Researcher: The target is a DUF469 family protein from Microvirga. Its sequence is: MNNEPCDRRSGKPLSEYVKIVADELPIDAVGLWQIVPQGRLGFGFEGEALTDFVRRCIAELLSRGAVPVVGGGESEHEWIVQRQYGSTPEEIIDNVVREWLANGARDEDPGGLWFALREYVWMPPG

The starting minibinder is: MTAEEKRIAKSLEKHFKVLVEKAKNGEIDVSLEKIEKFYDKAMSNLDNHSYFREFLYFFRNAVH

Backbone model:
């Protein structure tokens, strides 16, 4: 039997949540501002455990073909790819997490980083 | 409406449409009235992220 952490309200196990968030990618991008509070408030993670949770969620999103994005702002594009984090999943995870921790491990906001499937993303060469 | 609020509103609308479709098709056991209540509450409070998080919590419990 697996004694994995569960969400405090729903009882959903961690492995189920990670799968659910990535399964929602066809509906809409998934943002750090959703992931971080789920780890902190939903599962009660802090410190290294919270960091591991965030890493695991990003890894699953990338494995499903999502890429890091931000909103298009004034442009006609809903999402714009963010290539500054690297090209491999490991590079992207490491750099996104490093930036998040450097900014105080905040819950983030909707104006920050999201992950979206490529069909929703403007990907100029670069 | 701020750029962040517009982004939240768009995400809410996308998830709301999925809930309505599933409820109409009998795929989930949640009334249209309850779905609309959660949606309206979140859409009326775009500057308070906790309402969006409550909507997503509702969505995930209904669908998954």
């Amino acid at each position: 039997m697996n004694n994995e952490p569960c969400d405090r309200r729903s009882g959903k196990p961690l492995s189920e949540y990670v799968k659910i968030v990535a399964d929602e990618l066809p509906i809409d991008a998934v943002g750090l501002w959703q992931i971080v509070p789920q780890g902190r408030l939903g599962f009660g993670f802090e410190g290294e455990a919270l960091t591991d949770f965030v890493r695991r969620c990003i890894a699953e999103l990338l494995s499903r073909g999502a890429v890091p994005v931000v909103g298009g702002g004034e442009s006609e594009h809903e999402w714009i790819v963010q290539r500054q984090y690297g090209s491999t999943p490991e590079e992207i995870i490491d750099n996104v997490v490093r930036e998040w921790l450097a900014n105080g491990a905040r819950d983030e906001d909707p104006g920050g980083l999201w992950f979206a499937l490529r069909e929703y993303v403007w990907m100029p060469p670069g | 409406m701020t750029a962040e609020e517009k982004r939240i509103a768009k995400s809410l609308e996308k998830h709301f449409k999925v809930l309505v479709e599933k409820a109409k098709n009998g795929e989930i056991d949640v009334s249209l009235e309850k779905i609309e209540k959660f949606y309206d509450k979140a859409m009326s409070n775009l500057d308070n992220h906790s309402y969006f998080r409550e909507f997503l919590y509702f969505f995930r419990n209904a669908v998954h």

Where do they meet?

Modeller: Binder helices 1 and 3 cover a target site that mixes acidic Glu24, Asp28 and Glu78 with nonpolar Ile20, Ile27, Trp33, Trp79, Pro110 and Trp114. Every structure, gain, loss and neutral effect here is computed rather than measured. Each round mutates the reference, meaning the best binder so far.

Researcher: What do arginine 7 to serine, lysine 10 to asparagine and lysine 14 to proline do to affinity?

Modeller: They sharply reduce predicted affinity, and no reliable pose emerges. In helix 1, Arg7 originally lies against target Trp79 and Trp114, while both lysines pair with target acids. Losing those charges probably hurts, and proline may break the helix.

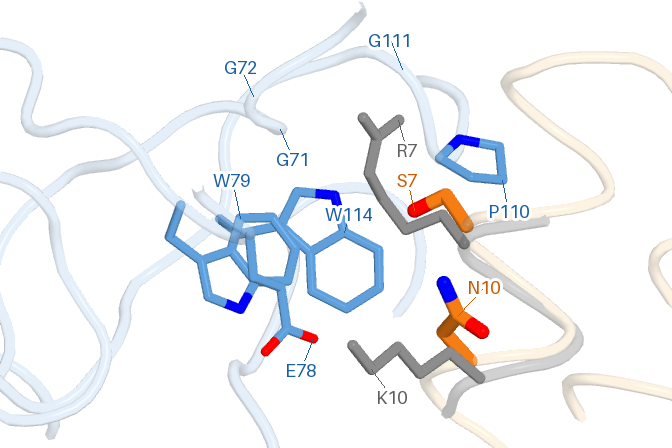
Arginine 7 to serine and lysine 10 to asparagine, overlaid on the earlier pose (old gray, new orange), with target Glu78, Trp79 and Trp114 (blue). The close-ups each come from a single predicted structure, whose polar contacts are dashed; a bond that most other predictions lack is treated as absent in the text.

Researcher: Do histidine 49 to leucine, phenylalanine 52 to tyrosine and arginine 53 to phenylalanine raise, lower or preserve binding?

Modeller: They raise predicted binding, making this the reference. In helix 3, Leu49 keeps the contacts with target Trp33 and Pro110, Tyr52 adds a hydrogen bond to target Gln34, and position 53 moves from target Pro37 to Trp33. A greasier surround plausibly suits that tryptophan, though no mutation can be credited alone.

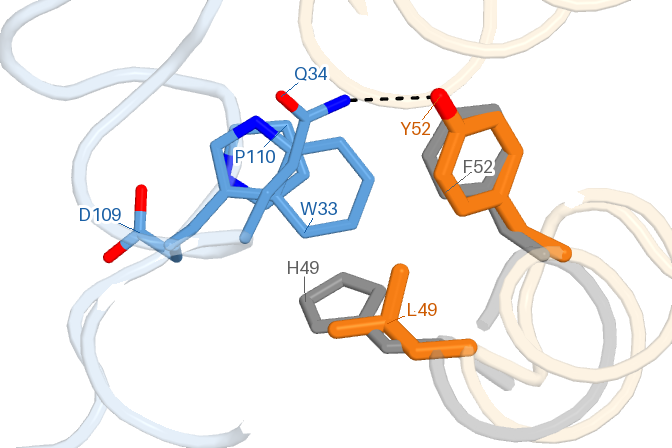
Histidine 49 to leucine and phenylalanine 52 to tyrosine, with target Trp33, Gln34 and Pro110.

Researcher: With arginine 7 to glycine and lysine 10 to tyrosine, does the binder retain less affinity?

Modeller: Yes, far less is predicted. Arg7 in the reference forms a salt bridge with target Glu78 and touches Trp79 and Trp114; glycine loses all of this and may loosen the helix. Position 10 only grazes the target either way.

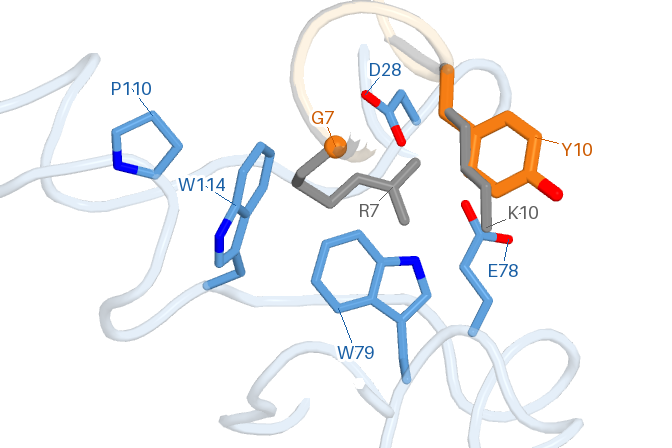
Arginine 7 to glycine and lysine 10 to tyrosine, with target Glu78 and Trp79.

Researcher: True or false: tyrosine 52 to asparagine, phenylalanine 59 to histidine and histidine 64 to isoleucine weaken binding.

Modeller: True, modelled binding is much weaker, with no dependable placement. Smaller, more polar residues probably cover target Trp33 and Ile27 poorly, and isoleucine cannot replace the hydrogen bond from the binder's terminal His64 to target Glu24.

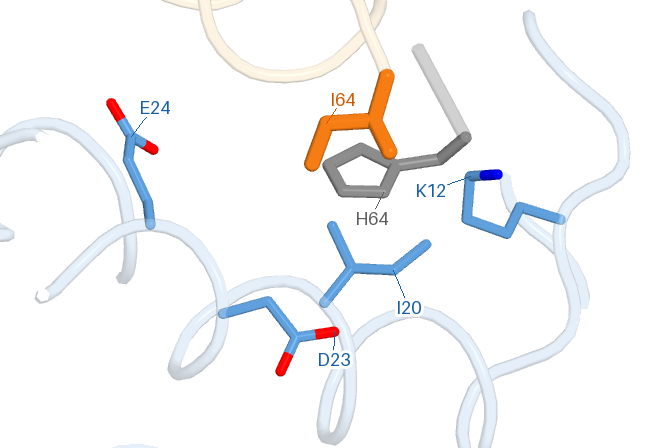
Histidine 64 to isoleucine, with target Ile20 and Glu24.

Researcher: Are arginine 7 to histidine and histidine 64 to tyrosine tolerated without loss?

Modeller: No, predicted affinity falls. The shorter, mostly neutral His7 reaches target Trp79 but loses Glu78 and Trp114. Tyr64 rests against target Glu24 without the old hydrogen bond. Either loss could matter.

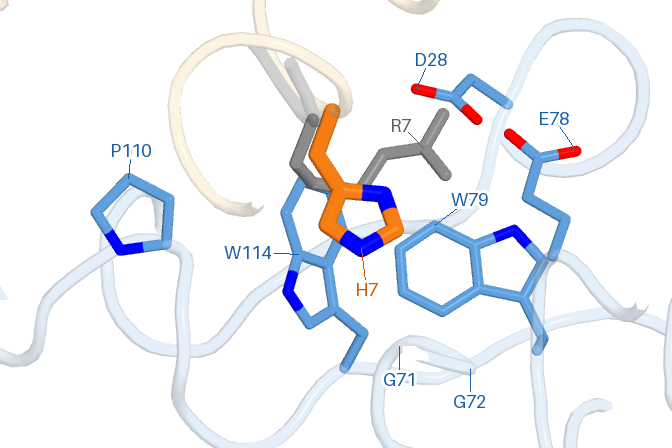
Arginine 7 to histidine, with target Glu78, Trp79 and Trp114.

Researcher: What is the effect of leucine 56 to isoleucine with tyrosine 57 to tryptophan?

Modeller: Expected affinity is about the same, so the reference stays. Leu56 has little contact to lose, and Trp57 still lies against target Arg9, though it leaves Ser10. The larger ring brings no evident benefit.

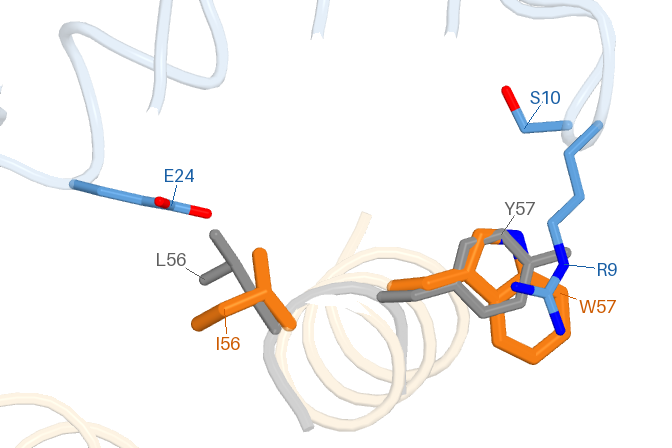
Leucine 56 to isoleucine and tyrosine 57 to tryptophan, with target Arg9, Ser10 and Glu24.

Researcher: Do arginine 7 to asparagine, isoleucine 8 to methionine and tyrosine 57 to isoleucine raise, lower or preserve binding?

Modeller: They lower computed binding. Asn7 hydrogen-bonds to the backbone of target Pro110 but gives up Glu78 and Trp79, and Ile57 loses target Ser10. Met8 adds contact with target Trp33, apparently too little to compensate.

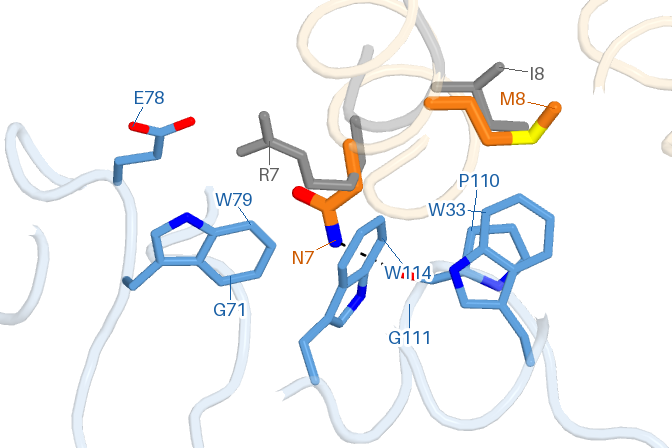
Arginine 7 to asparagine and isoleucine 8 to methionine, with target Trp33 and Pro110.

Researcher: Do lysine 14 to glutamate, tyrosine 52 to phenylalanine and histidine 64 to methionine leave less affinity than the reference?

Modeller: Yes, much less in the prediction. Lys14 bridges target Asp28 and Glu78, which would probably repel glutamate. The other mutations remove hydrogen bonds to target Gln34 and Glu24, so the cost may be shared.

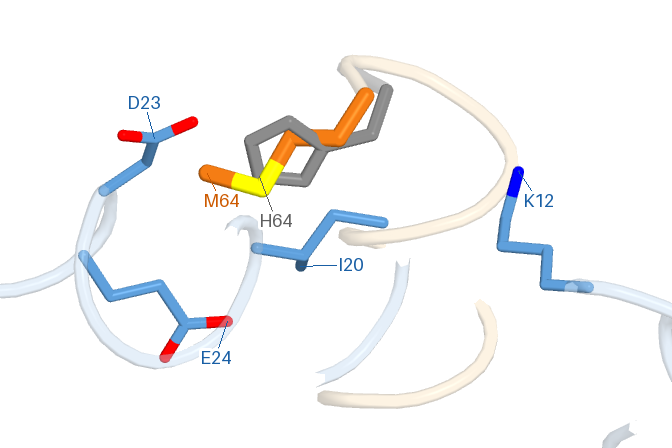
Histidine 64 to methionine, with target Ile20, Asp23 and Glu24.

Researcher: True or false: tyrosine 52 to phenylalanine with arginine 60 to lysine binds less tightly.

Modeller: True, as modelled. Phe52 lacks the hydroxyl that bonds to target Gln34. Lys60, in helix 3, still touches target Ile20 but loses arginine's salt bridge to Glu24, suggesting that charge alone does not secure that pairing.

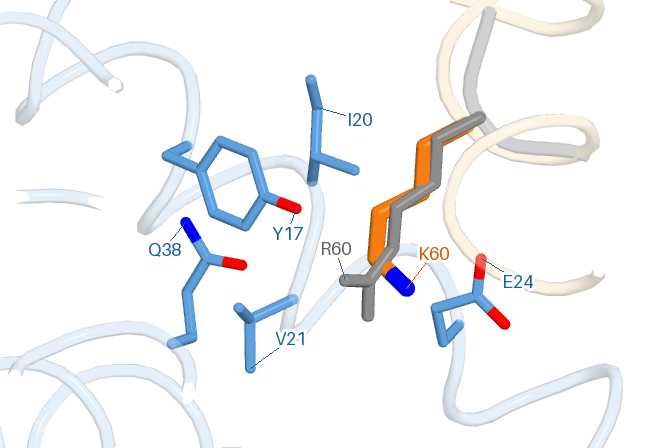
Arginine 60 to lysine, with target Tyr17, Ile20 and Glu24.

Researcher: Does the binder tolerate arginine 7 to serine, lysine 10 to glutamate and tyrosine 57 to arginine?

Modeller: No, predicted affinity drops steeply and the pose is uncertain. Serine is probably too short for Arg7's contacts. Judging from the reference, Glu10 would face target Glu78 and Arg57 target Arg9, both like charges.

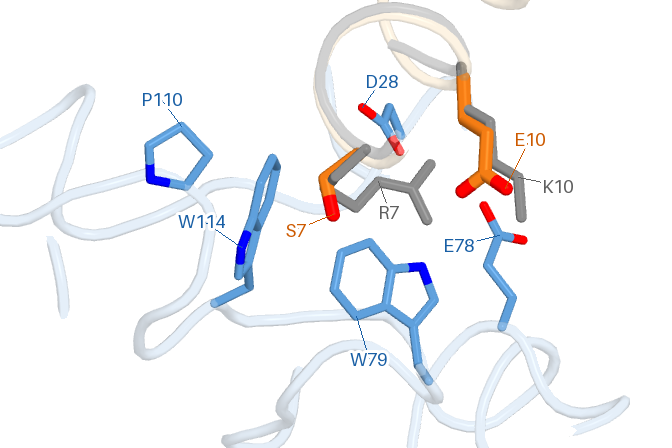
Arginine 7 to serine and lysine 10 to glutamate, with target Glu78 and Trp79.

Researcher: How do arginine 7 to histidine, tyrosine 57 to glutamate and histidine 64 to isoleucine affect affinity?

Modeller: They greatly reduce computed affinity. His7 keeps contact with target Trp79 and Trp114, but the Glu78 salt bridge goes. Glu57 loses the ring's packing against target Arg9, and Ile64 touches target Ile20 without bonding to Glu24.

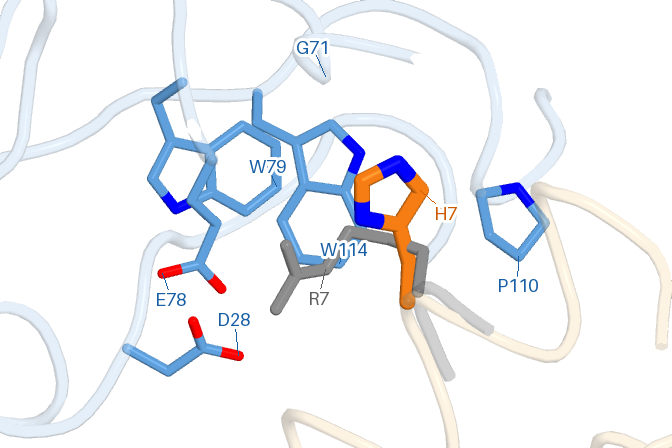
Arginine 7 to histidine, with target Glu78, Trp79 and Pro110.

Researcher: Is binding raised, lowered or preserved by arginine 7 to alanine and lysine 14 to glutamate?

Modeller: It is predicted to be far lower, with no trustworthy pose. Helix 1 loses the side chains that pair with target Asp28 and Glu78 and presents an acid instead, a likely electrostatic mismatch.

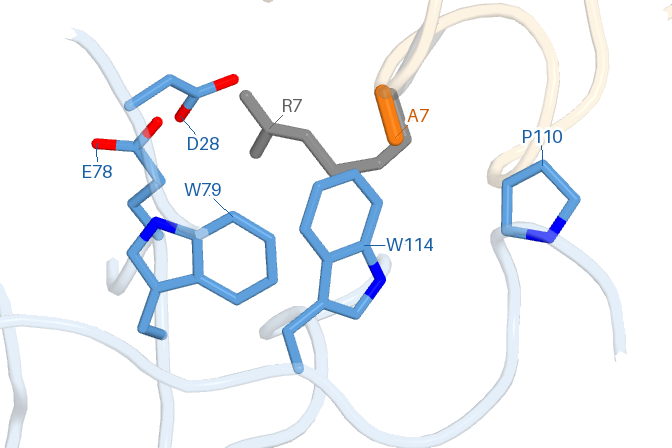
Arginine 7 to alanine, with target Asp28, Glu78 and Trp79.

Researcher: With lysine 41 to glutamate, tyrosine 52 to phenylalanine and arginine 60 to leucine, is less affinity retained?

Modeller: Yes, far less is expected. Leu60 touches target Ile20 but cannot pair with Glu24, and Phe52 loses the bond to target Gln34. Position 41, in helix 2, makes no lasting contact, so its contribution is unclear.

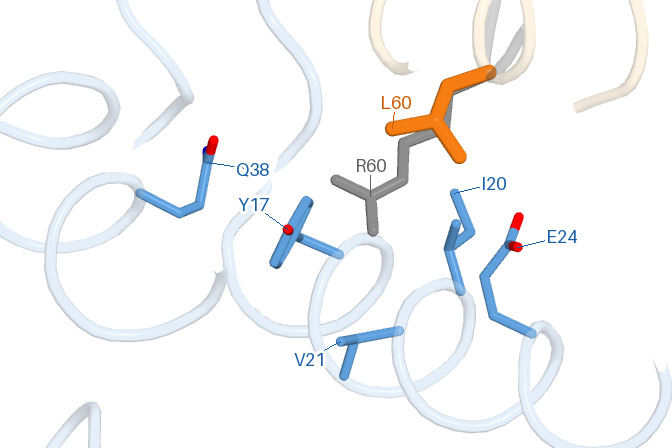
Arginine 60 to leucine, with target Ile20 and Glu24.

Researcher: True or false: arginine 7 to lysine with leucine 49 to methionine weakens binding.

Modeller: False; modelled binding is roughly equal, and the reference stays. Lys7 still lies against target Trp79 and Trp114, trading the Glu78 salt bridge for a hydrogen bond to its backbone. Met49 keeps target Trp33 and Pro110. Both seem to preserve the needed chemistry.

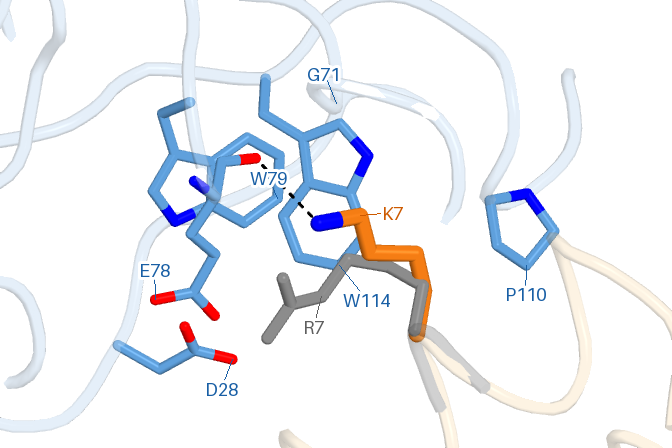
Arginine 7 to lysine, with target Glu78, Trp79 and Trp114.

Researcher: Are arginine 7 to tryptophan and phenylalanine 59 to isoleucine tolerated?

Modeller: No, the predicted loss is large. Bulky, uncharged Trp7 touches target Gly71 and Glu78, abandoning both target tryptophans and the salt bridge. The smaller Ile59 loses target Ile27 and only brushes Glu24.

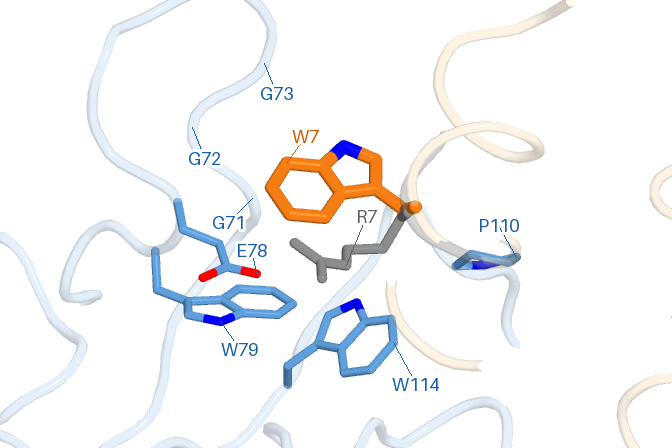
Arginine 7 to tryptophan, with target Gly71, Glu78 and Trp79.

Researcher: What do tyrosine 52 to phenylalanine and arginine 60 to methionine do?

Modeller: They reduce expected affinity. Met60 touches target Lys12 and Ile20 but offers no charge to Glu24, and the hydrogen bond to target Gln34 disappears again. Packing alone seems a poor substitute for these polar links.

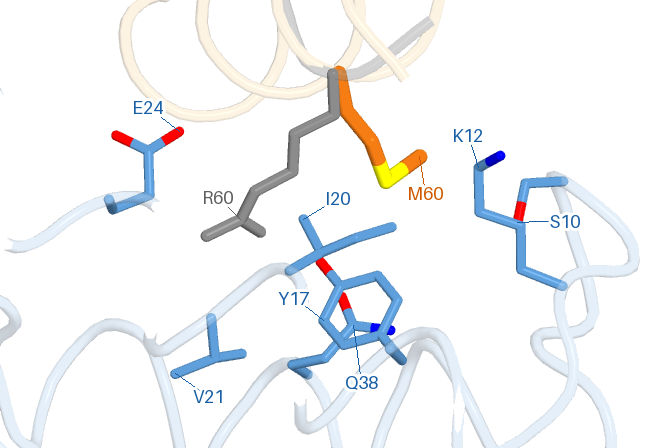
Arginine 60 to methionine, with target Lys12, Ile20 and Glu24.

Researcher: Do isoleucine 8 to valine and lysine 37 to glutamate raise, lower or preserve binding?

Modeller: They raise predicted binding, and this becomes the reference. Val8 touches target Pro110 as isoleucine does, and position 37, in helix 2, has no stable target contact. Binder Phe53 gains target Pro37, but the contacts do not clearly explain the improvement.

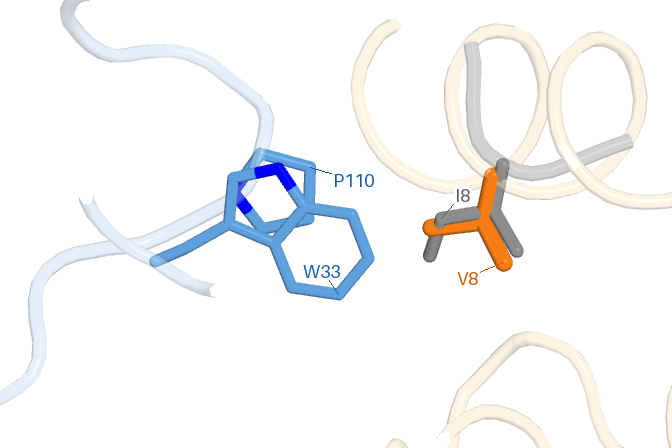
Isoleucine 8 to valine, with target Trp33 and Pro110.

Researcher: Does alanine 3 to glutamate with glutamate 4 to alanine retain less affinity?

Modeller: No, computed affinity is about the same, so the reference stays. Ala4 removes a negative charge near target Asp109 and keeps contact with Pro110, while Glu3 merely skims target loop glycines. Any relief of repulsion yields no net gain.

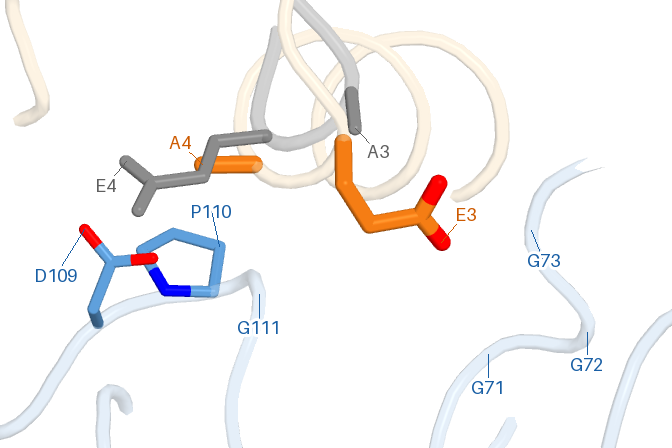
Alanine 3 to glutamate and glutamate 4 to alanine, with target Asp109 and Pro110.

Researcher: True or false: lysine 6 to tyrosine with arginine 60 to tyrosine binds less tightly.

Modeller: True, predicted binding is much weaker, and the pose shifts. Tyr60 keeps target Ile20 but loses arginine's hydrogen bond to target Tyr17 and salt bridge to Glu24. Lys6 only grazes target Glu74 beforehand, so position 60 is the likelier cause.

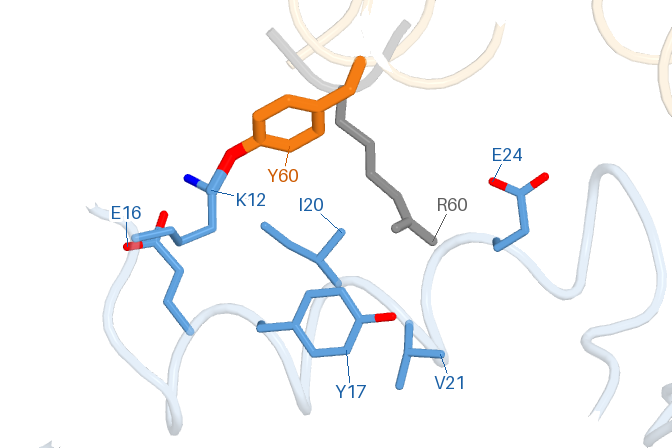
Arginine 60 to tyrosine, with target Tyr17, Ile20 and Glu24.

Researcher: Which design comes out best?

Modeller: The one carrying Val8, Glu37, Leu49, Tyr52 and Phe53, which is predicted to bind far better than the start, with a confidently modelled interface. Its sequence is: MTAEEKRVAKSLEKHFKVLVEKAKNGEIDVSLEKIEEFYDKAMSNLDNLSYYFEFLYFFRNAVH

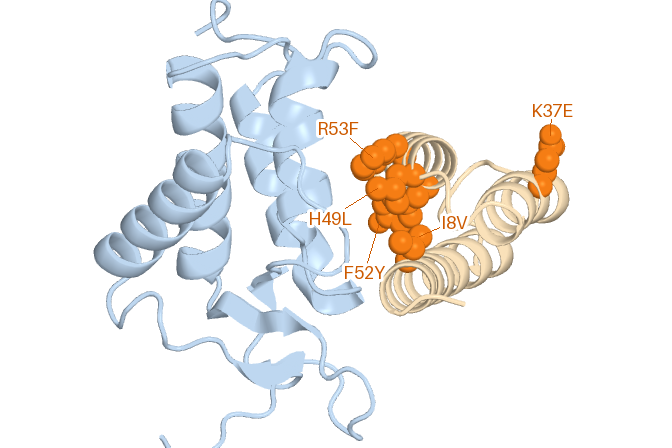
The final complex, with the target pale blue, the binder pale orange and side chains changed from the start as orange spheres.

Researcher: What does this target want from a binder?

Modeller: On binder helix 1, the predictions favor long, positive side chains: arginine or lysine at 7 against target Glu78, Trp79 and Trp114, and lysine at 14 for target Asp28 and Glu78. Valine fits at 8, beside target Pro110.

On helix 3, they favor leucine or methionine at 49, Tyr52 and Phe53 around target Trp33, with the tyrosine bonding to target Gln34. Aromatic rings suit 57, against target Arg9, and 59, against target Ile27. Binder Arg60 and terminal His64 cover target Ile20 and supply polar partners for Glu24.

They disfavor uncharged residues at 7, glutamate or proline at 14, and replacing Arg60. Because the mutations come in groups, these preferences for individual positions remain inferences.